Student: The target is the bacterial small ribosomal subunit protein uS5: MKEKQKKETDSYDEAVLEIRRVTRVVRGGKRFTFRTTVAVGNRAGCVGIGTGRGKDVASSVEKARRDAQKKVFCFPLKNNRTVLYDVEGKYSSSRVKLKPAREGHGLVAGGSPRLVLDLAGVKDISAKMLGATSNKLTNALAVLKALKSYTKHVEHADTQHKEPKQE

The starting binder is: DEEEEEAELREQFRSMKRFMAKKFKKEGRILTYENFSFDPKTGEYTLNGRTFGPDGDAELSAAEIEEALEALEQIYVEMMQEMVRNR

Predicted structure:
């Protein structure tokens, strides 16, 4: 039977990158809240990462999911499998280099970078972390920044627009 | 103070159990991490060889609650990542 009432047009898959217990010093002691980081993606060139805080894990996850969905962007996938060209991304002390790869190469990346690329729909790529940090969040954000650069169709033009009416 | 901290911790554990049970009741298997196991269909769990019902957190110390809560968090992270990798 078909389902009439479908909310599954929100077809983002989701992965939890990290759950952290965050200590807050208050009068009378310590309190723990949760900060969850989630990546979402449609495996077709759209991906986002968000964070959320809550008094329990369930609420922090829900908030992180909503935040990630608001931050989704889409970038061009070459042949629906790889990126267009070499690019670097940076976030904090994390740096990554993405290199397109031939069909069949596979997704050569580890840790949270791999999850982000998988959700984005990248199938053949090489991702090398250039920084020394092992911070899962900033590594994932560096990958996200690299992917986001494919959407910057900044034409420079340098300060300019496309209309050369100026002298 | 410490009484409020422990009460909050126990509520976090109960909330997490309900969340995990609701999220994974269709899995049909016991979810395990180290010395902790959780049955999402019944809400029963084990910690260090002892079995507890879904409402049986009063017998655990605060340290045991923290251990169990952390185990549930790790299970959740792993399950969600597995779902991505299984496509």
């Amino acid at each position: 039977m078909k389902e009439k009432q479908k909310k599954e047009t929100d077809s983002y898959d989701e992965a939890v990158l990290e759950i952290r217990r965050v200590t807050r010093v208050v009068r009378g002691g310590k309190r723990f809240t949760f900060r969850t980081t989630v990546a979402v993606g449609n495996r077709a060139g759209c991906v986002g990462i968000g964070t959320g805080r809550g008094k329990d894990v369930a609420s922090s996850v829900e908030k992180a999911r909503r935040d990630a969905q608001k931050k989704v962007f889409c970038f061009p996938l070459k042949n629906n499998r790889t990126v267009l060209y070499d690019v670097e991304g940076k976030y904090s002390s994390s740096r990554v280099k993405l290199k397109p790869a031939r069909e069949g190469h596979g997704l050569v990346a580890g840790g949270s970078p791999r999850l982000v690329l998988d959700l984005a729909g990248v199938k053949d790529i090489s991702a090398k972390m250039l920084g020394a940090t092992s911070n899962k969040l900033t590594n994932a954000l560096a990958v996200l920044k690299a992917l986001k650069s494919y959407t910057k169709h900044v034409e420079h033009a340098d300060t300019q627009h496309k209309e050369p009416k100026q002298e | 103070d410490e009484e409020e901290e422990e009460a909050e911790l126990r509520e976090q554990f109960r909330s997490m159990k309900r969340f995990m049970a609701k999220k994974f009741k269709k899995e049909g298997r016991i979810l395990t991490y180290e010395n902790f196991s959780f049955d999402p269909k019944t809400g029963e769990y084990t910690l260090n060889g002892r079995t507890f019902g879904p409402d049986g957190d009063a017998e655990l110390s605060a340290a045991e609650i923290e251990e169990a809560l952390e185990a549930l968090e790790q299970i959740y992270v792993e399950m969600m990542q597995e779902m991505v990798r299984n496509r």

Tutor: No experiment stands behind these structures or binding outcomes; all are predictions.

Student: The first step makes E66H, E73R and R85E in the binder. E66 grazes the target's R21, E73 grazes its I19, R21, F34 and V57, and R85 sits near its like-charged R114. Would that be an upgrade for binding?

Tutor: No, a large predicted downgrade, so the starting design remains our template, the best so far. No reliable pose emerges. R73 might repel the target's R21, but the three substitutions can't be separated.

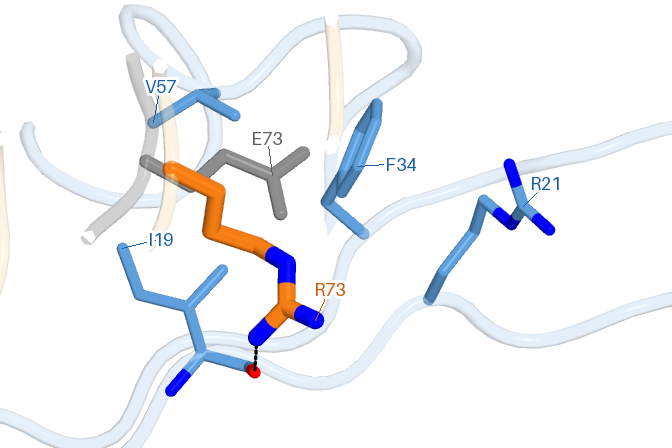
Binder E73R beside target I19, R21, F34 and V57, with the old side chain gray, the new one orange and target residues blue. Only one of the repeated predictions is pictured each time, with dashes for its possible hydrogen bonds; only those that persist from model to model count as bonds in the text.

Student: Binder Y76, in the second helix, rests against target V16, I19 and V61. Does Y76D give better affinity than the template?

Tutor: No, far poorer predicted affinity, with no trustworthy placement. Those target side chains are hydrophobic, and a short, charged aspartate probably can't cover them as the aromatic ring does.

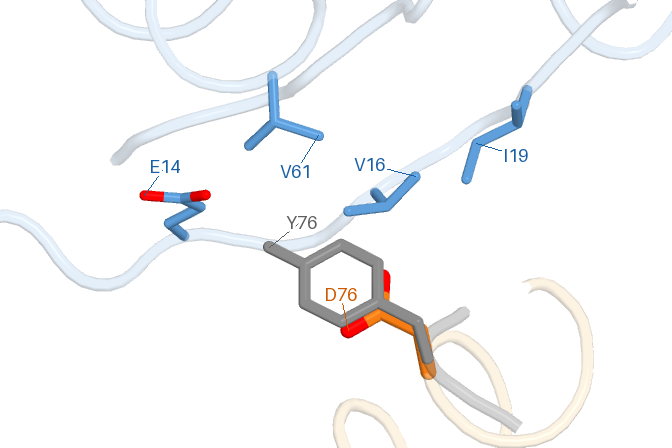
Binder Y76D on the template's pose, with target E14, V16, I19 and V61.

Student: Evaluate L9E, F19H and V84Y together. Binder L9 brushes target R21, and F19 meets target A58. V84 nestles against target A15, D118 and L119, its backbone hydrogen-bonding to R43.

Tutor: The variant probably underperforms the template by a wide margin, and its pose is uncertain. Tyrosine may be too bulky for valine's niche, though either companion substitution could contribute.

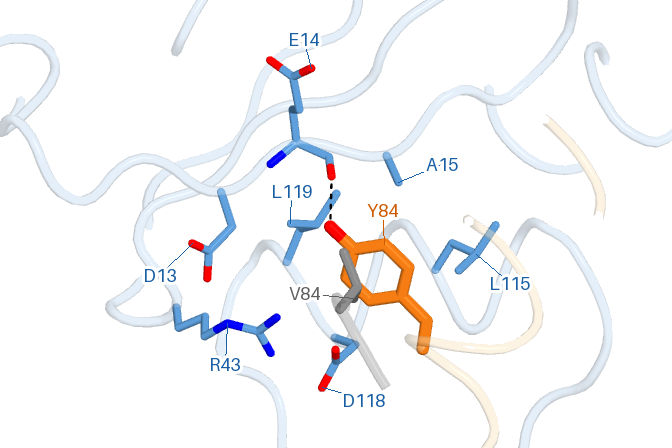
Binder V84Y with target A15, R43, L115, D118 and L119.

Student: Suppose we make only L9A, shortening the leucine that brushes target R21. An upgrade?

Tutor: No, the prediction is more of a wash, and we keep the template. A9 has no stable contact. Binder L69 and E73 engage target R21, while S15 stops packing against target D56. The leucine seems to contribute little.

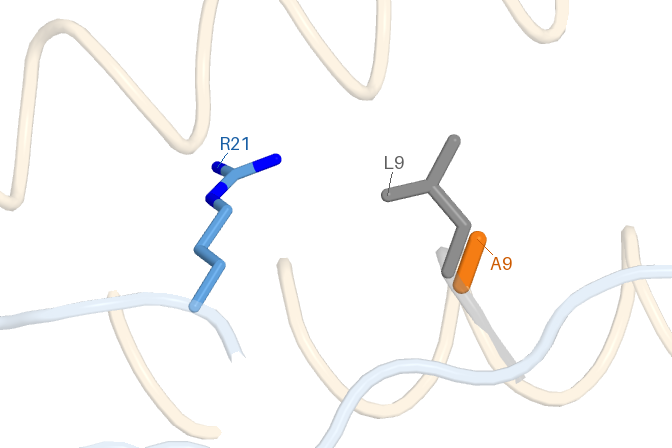
Binder L9A near target R21.

Student: Binder Q81 hydrogen-bonds to the backbone of target V16 and leans on L115. L9 is near target R21, and R85 near target R114. Does combining L9E, Q81L and R85T improve affinity?

Tutor: No, predicted affinity is much poorer, and no dependable pose appears. Leucine's side chain can't make glutamine's hydrogen bond, which is a plausible cost, though this step doesn't isolate it.

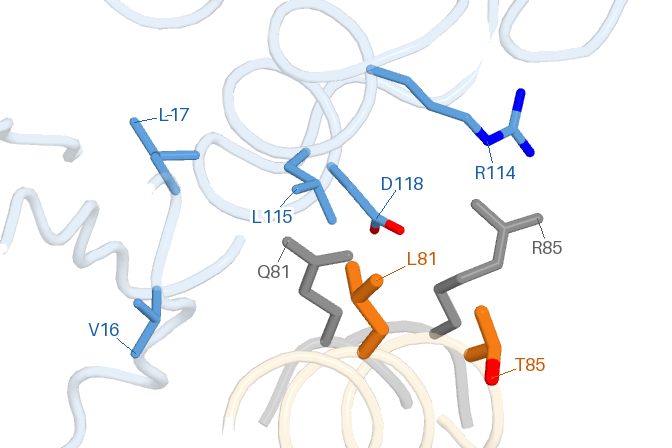
Binder Q81L and R85T on the template's pose, with target V16, L17, R114, L115 and D118.

Student: Binder E8, in the first helix, forms a salt bridge with target R31. How does E8Q compare?

Tutor: It probably outperforms the template, and it becomes the new one. Q8 lies against target R31 and F32 and hydrogen-bonds to the F32 backbone. Elsewhere, binder S15 stops packing on target D56, and K23 is no longer close to the like-charged target R65. Glutamine's amide can donate a hydrogen bond where glutamate cannot, which may be worth more than the salt bridge.

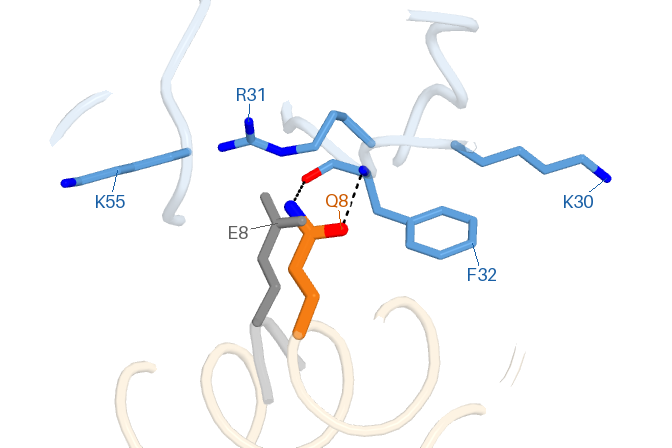
Binder E8Q with target K30, R31, F32 and K55.

Student: Suppose we add E5Q, S15H and M16W. Binder E5 binds the backbone of target K30 and touches K30 and F32. S15 hydrogen-bonds to target D56, and M16 contacts target V57. Would binding benefit?

Tutor: No, it is a steep predicted downgrade, without a credible pose. The larger rings at 15 and 16 may crowd the interface, but the cause is unresolved.

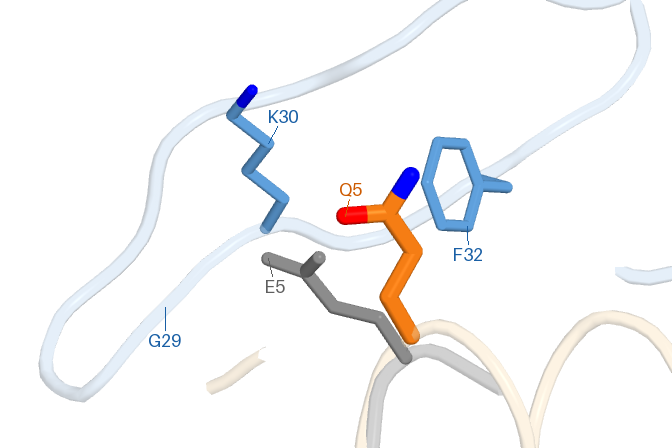
Binder E5Q on the template's pose, with target G29, K30 and F32.

Student: Binder V77 sits against target V16 and I19. Does V77S raise affinity?

Tutor: No, computed affinity falls sharply. S77 holds no lasting contact and the binder shifts. Its Q8 and S15 find new contacts, but Q12 loses its hydrogen bonds to target F32 and K55, and F19 leaves target A58. Serine is probably too small and polar for this hydrophobic patch.

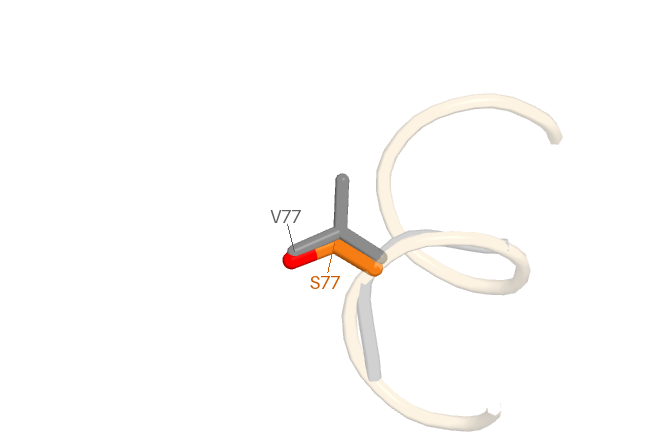
Binder V77S, with the template laid onto the variant's pose.

Student: The binder's own A58 lies in a loop, with no regular target contact. Evaluate A58S.

Tutor: It probably underperforms, so the template stays. S58 doesn't engage the target either, and binder F19 gains a contact with target V57. The contacts don't explain the decline.

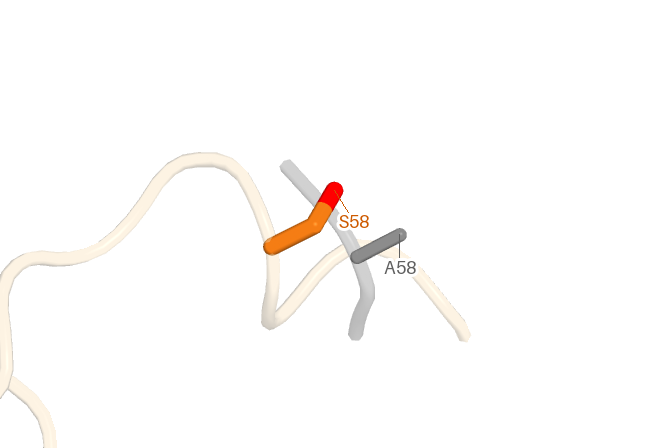
The binder's A58S substitution in close-up.

Student: Binder Q8 touches target R31 and F32 and bonds to the F32 backbone. Q12 bonds to the backbones of target F32 and K55 and touches F34, while R85 skims target L115 and D118. Would Q8R, Q12E and R85Y be an upgrade?

Tutor: No, a major predicted downgrade, with the placement in doubt. Replacing both glutamines may disrupt their backbone hydrogen bonds, though no single substitution can be blamed.

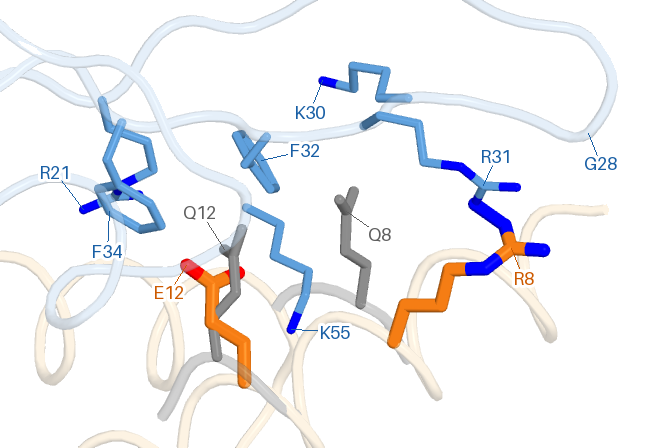
Binder Q12E and Q8R with target R21, K30, R31, F32, F34 and K55.

Student: Binder K17, in the first helix, makes no consistent target contact. Does K17I give better affinity?

Tutor: No, the modelled affinity is far poorer, and no convincing pose remains. Interface contacts offer no explanation; an effect on the binder's own fold is only a guess.

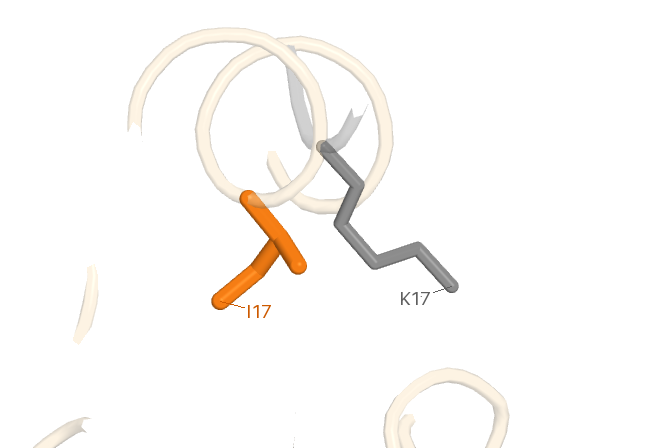
The binder's K17I substitution in close-up.

Student: Evaluate E5D, Q12F and R87M. Binder E5 contacts target K30 and F32, and Q12 contacts target F32, F34 and K55. R87 forms a salt bridge with target D13 but lies near the positive R43.

Tutor: It probably falls far short of the template, and has no reliable pose. Phenylalanine can't make Q12's hydrogen bonds, aspartate has less reach than glutamate, and methionine can't form a salt bridge. Any of these might matter.

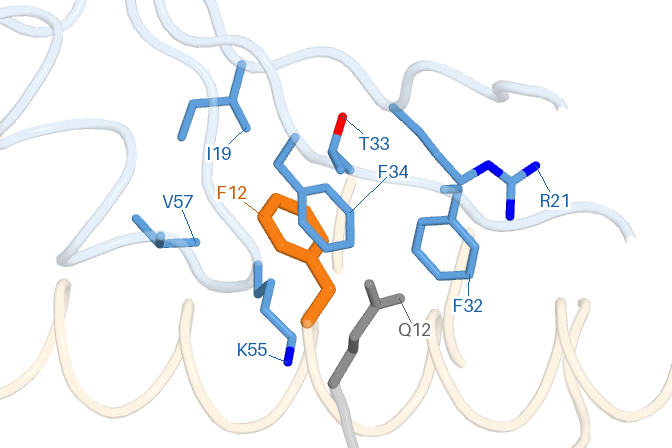
Binder Q12F with target I19, R21, F32, F34, K55 and V57.

Student: Suppose we swap in E4T, V84Y and R87Y. Binder E4 grazes target G28, V84 contacts target A15, R43, L115, D118 and L119, and R87 pairs with target D13. An upgrade?

Tutor: No, a large downgrade in the prediction. Y84 keeps only target L115, and neither T4 nor Y87 holds a contact. The binder moves: F19 trades target A58 for I19 and V57, and Y76 loses target V61. Bulk at 84 is again a suspect.

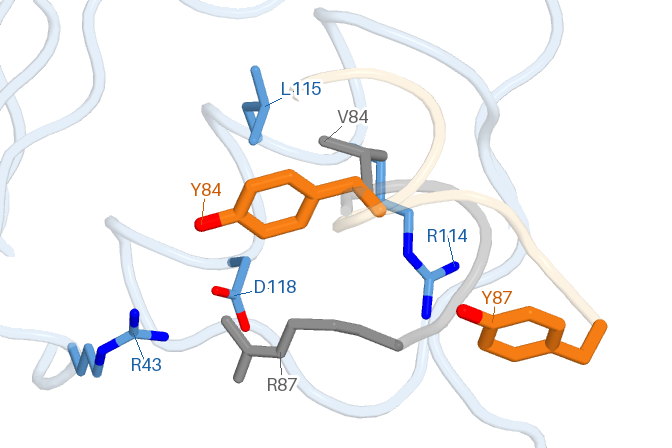
Binder V84Y and R87Y with target R43, R114, L115 and D118, the template laid onto the variant's pose.

Student: Does V84F alone, in that niche among target A15, L115, D118 and L119, improve affinity?

Tutor: No, expected affinity is far poorer, with no dependable pose. This isolates position 84 and agrees with both tyrosine variants. Phenylalanine has no hydroxyl, so the ring's size or shape is the likely problem.

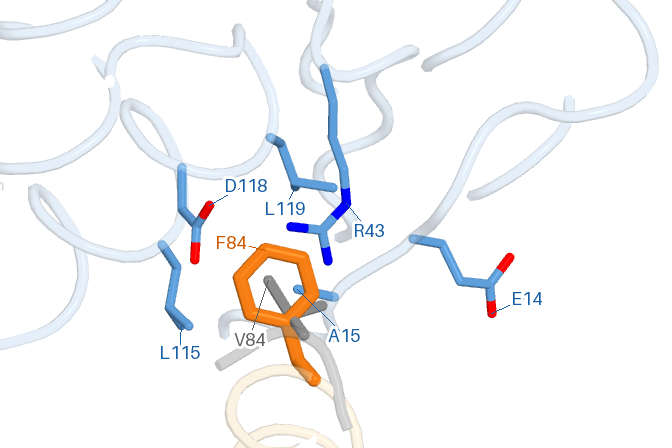
Binder V84F with target A15, R43, L115, D118 and L119.

Student: Evaluate M16L, A58S and E73M. Binder M16 touches target V57, the binder's A58 has no regular contact, and E73 now lies against target I19 and F34.

Tutor: It probably outperforms the template, and all three substitutions carry forward. L16 keeps target V57, and S58 still has no stable contact. M73 spreads across target I19, R20, R21 and F34, and binder L69 gains target R21. Flexible, nonpolar methionine plausibly suits that surface better than glutamate. Credit belongs to the set, however, and A58S alone is predicted to hurt.

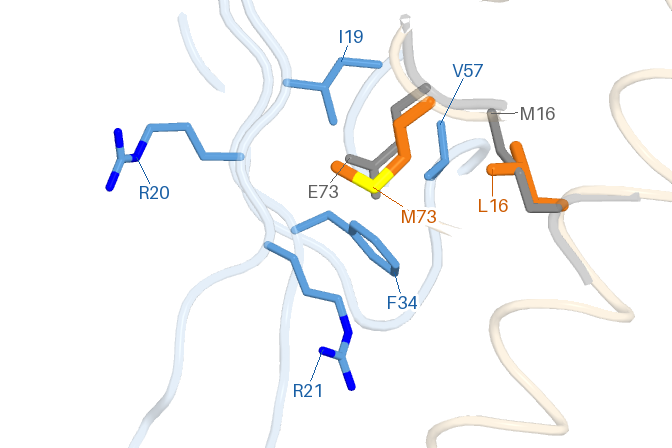
Binder E73M and M16L with target I19, R20, R21, F34 and V57.

Student: In this template, binder L9 still just brushes target R21. Would L9A be an upgrade here?

Tutor: No, another predicted wash, so L9 stays. A9 also grazes target R21, and binder E5 loses its hydrogen bond to the target's K30 backbone. The leucine again looks dispensable.

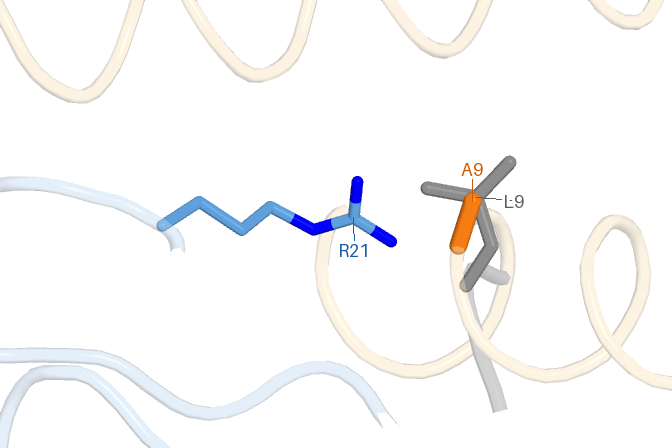
Binder L9A beside target R21.

Student: Binder Q12 bonds to the backbones of target F32 and K55, L69 rests on target R21 and F34, and M73 spans target I19, R20, R21 and F34. Do Q12S, L69I and M73Q give better affinity?

Tutor: No, much poorer predicted affinity. S12 touches target F34 but loses both hydrogen bonds, I69 has no lasting contact, and Q73 retains only target I19. Serine is probably too short and glutamine too polar, but their shares are unknown.

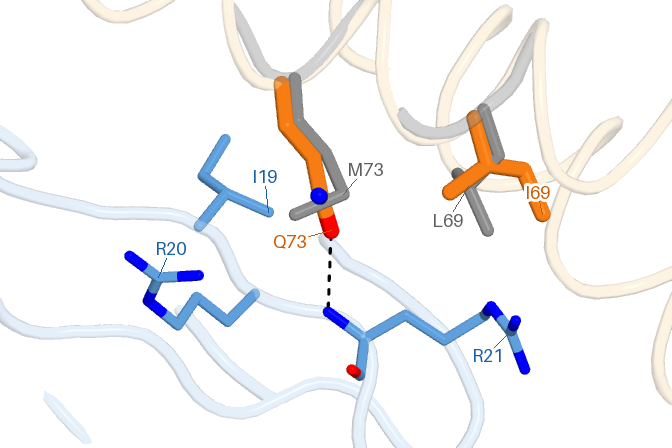
Binder M73Q and L69I with target I19, R20 and R21, the template laid onto the variant's pose.

Student: Evaluate D1H, Q8I and L9D. Binder D1 skims target G28 and G29, Q8 packs against target F32 and bonds to its backbone, and L9 brushes target R21.

Tutor: It probably underperforms the template. H1 remains peripheral, and D9 gains a salt bridge with target R21. I8 merely grazes target K30, R31 and F32, without the hydrogen bond, and binder R87 nears the like-charged target R43. The new salt bridge apparently can't offset the losses, perhaps chiefly at position 8.

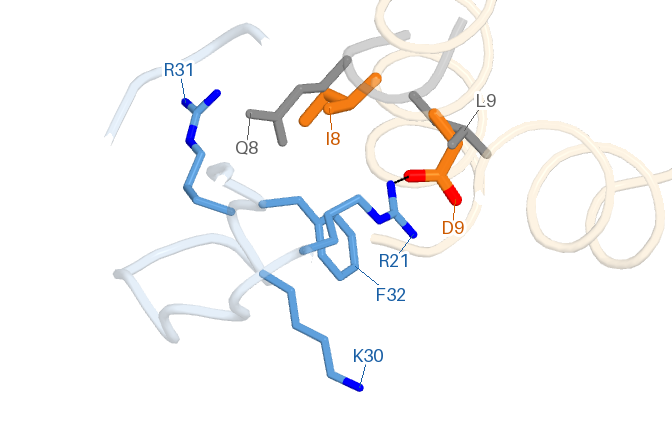
Binder Q8I and L9D with target R21, K30, R31 and F32.

Student: Which design is best overall?

Tutor: The one with E8Q, M16L, A58S and E73M. It is predicted to bind far better than the start, with a confidently modelled interface. Its sequence is: DEEEEEAQLREQFRSLKRFMAKKFKKEGRILTYENFSFDPKTGEYTLNGRTFGPDGDSELSAAEIEEALEALMQIYVEMMQEMVRNR

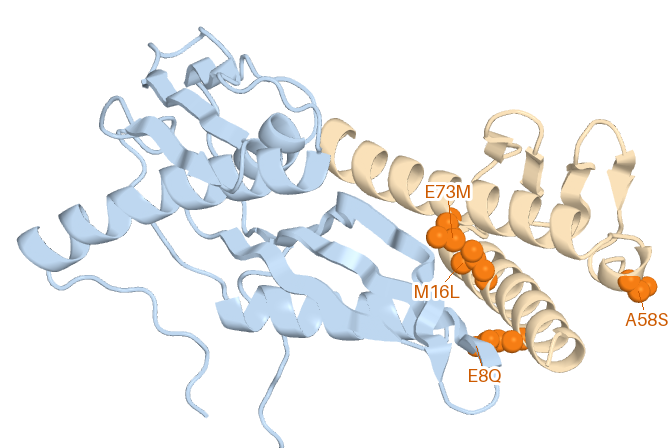
The final complex, with the target pale blue, the binder pale orange and side chains that differ from the start as orange spheres.

Student: What does this target want from a binder?

Tutor: On the binder's first helix, the predictions favor glutamines at 8 and 12, hydrogen-bonding to the target backbone at F32 and, for Q12, at K55. Binder L16 and F19 add nonpolar contacts with target V57 and A58, while position 9 tolerates alanine.

On the second helix, they favor a hydrophobic face. Binder L69, M73, Y76, V77 and M80 cover the target around V16, I19, R21, F34 and V61. Q81 bonds to the target's V16 backbone, and compact V84 fits among target A15, L115, D118 and L119. Support is most direct at 8, 76, 77 and 84, where single substitutions change the outcome.

The predictions argue against small polar or charged residues at 76 and 77, aromatic rings at 84, and trading backbone hydrogen bonds for salt bridges. They also counsel care at binder positions such as 17 and 58, where substitutions can hurt without touching the target.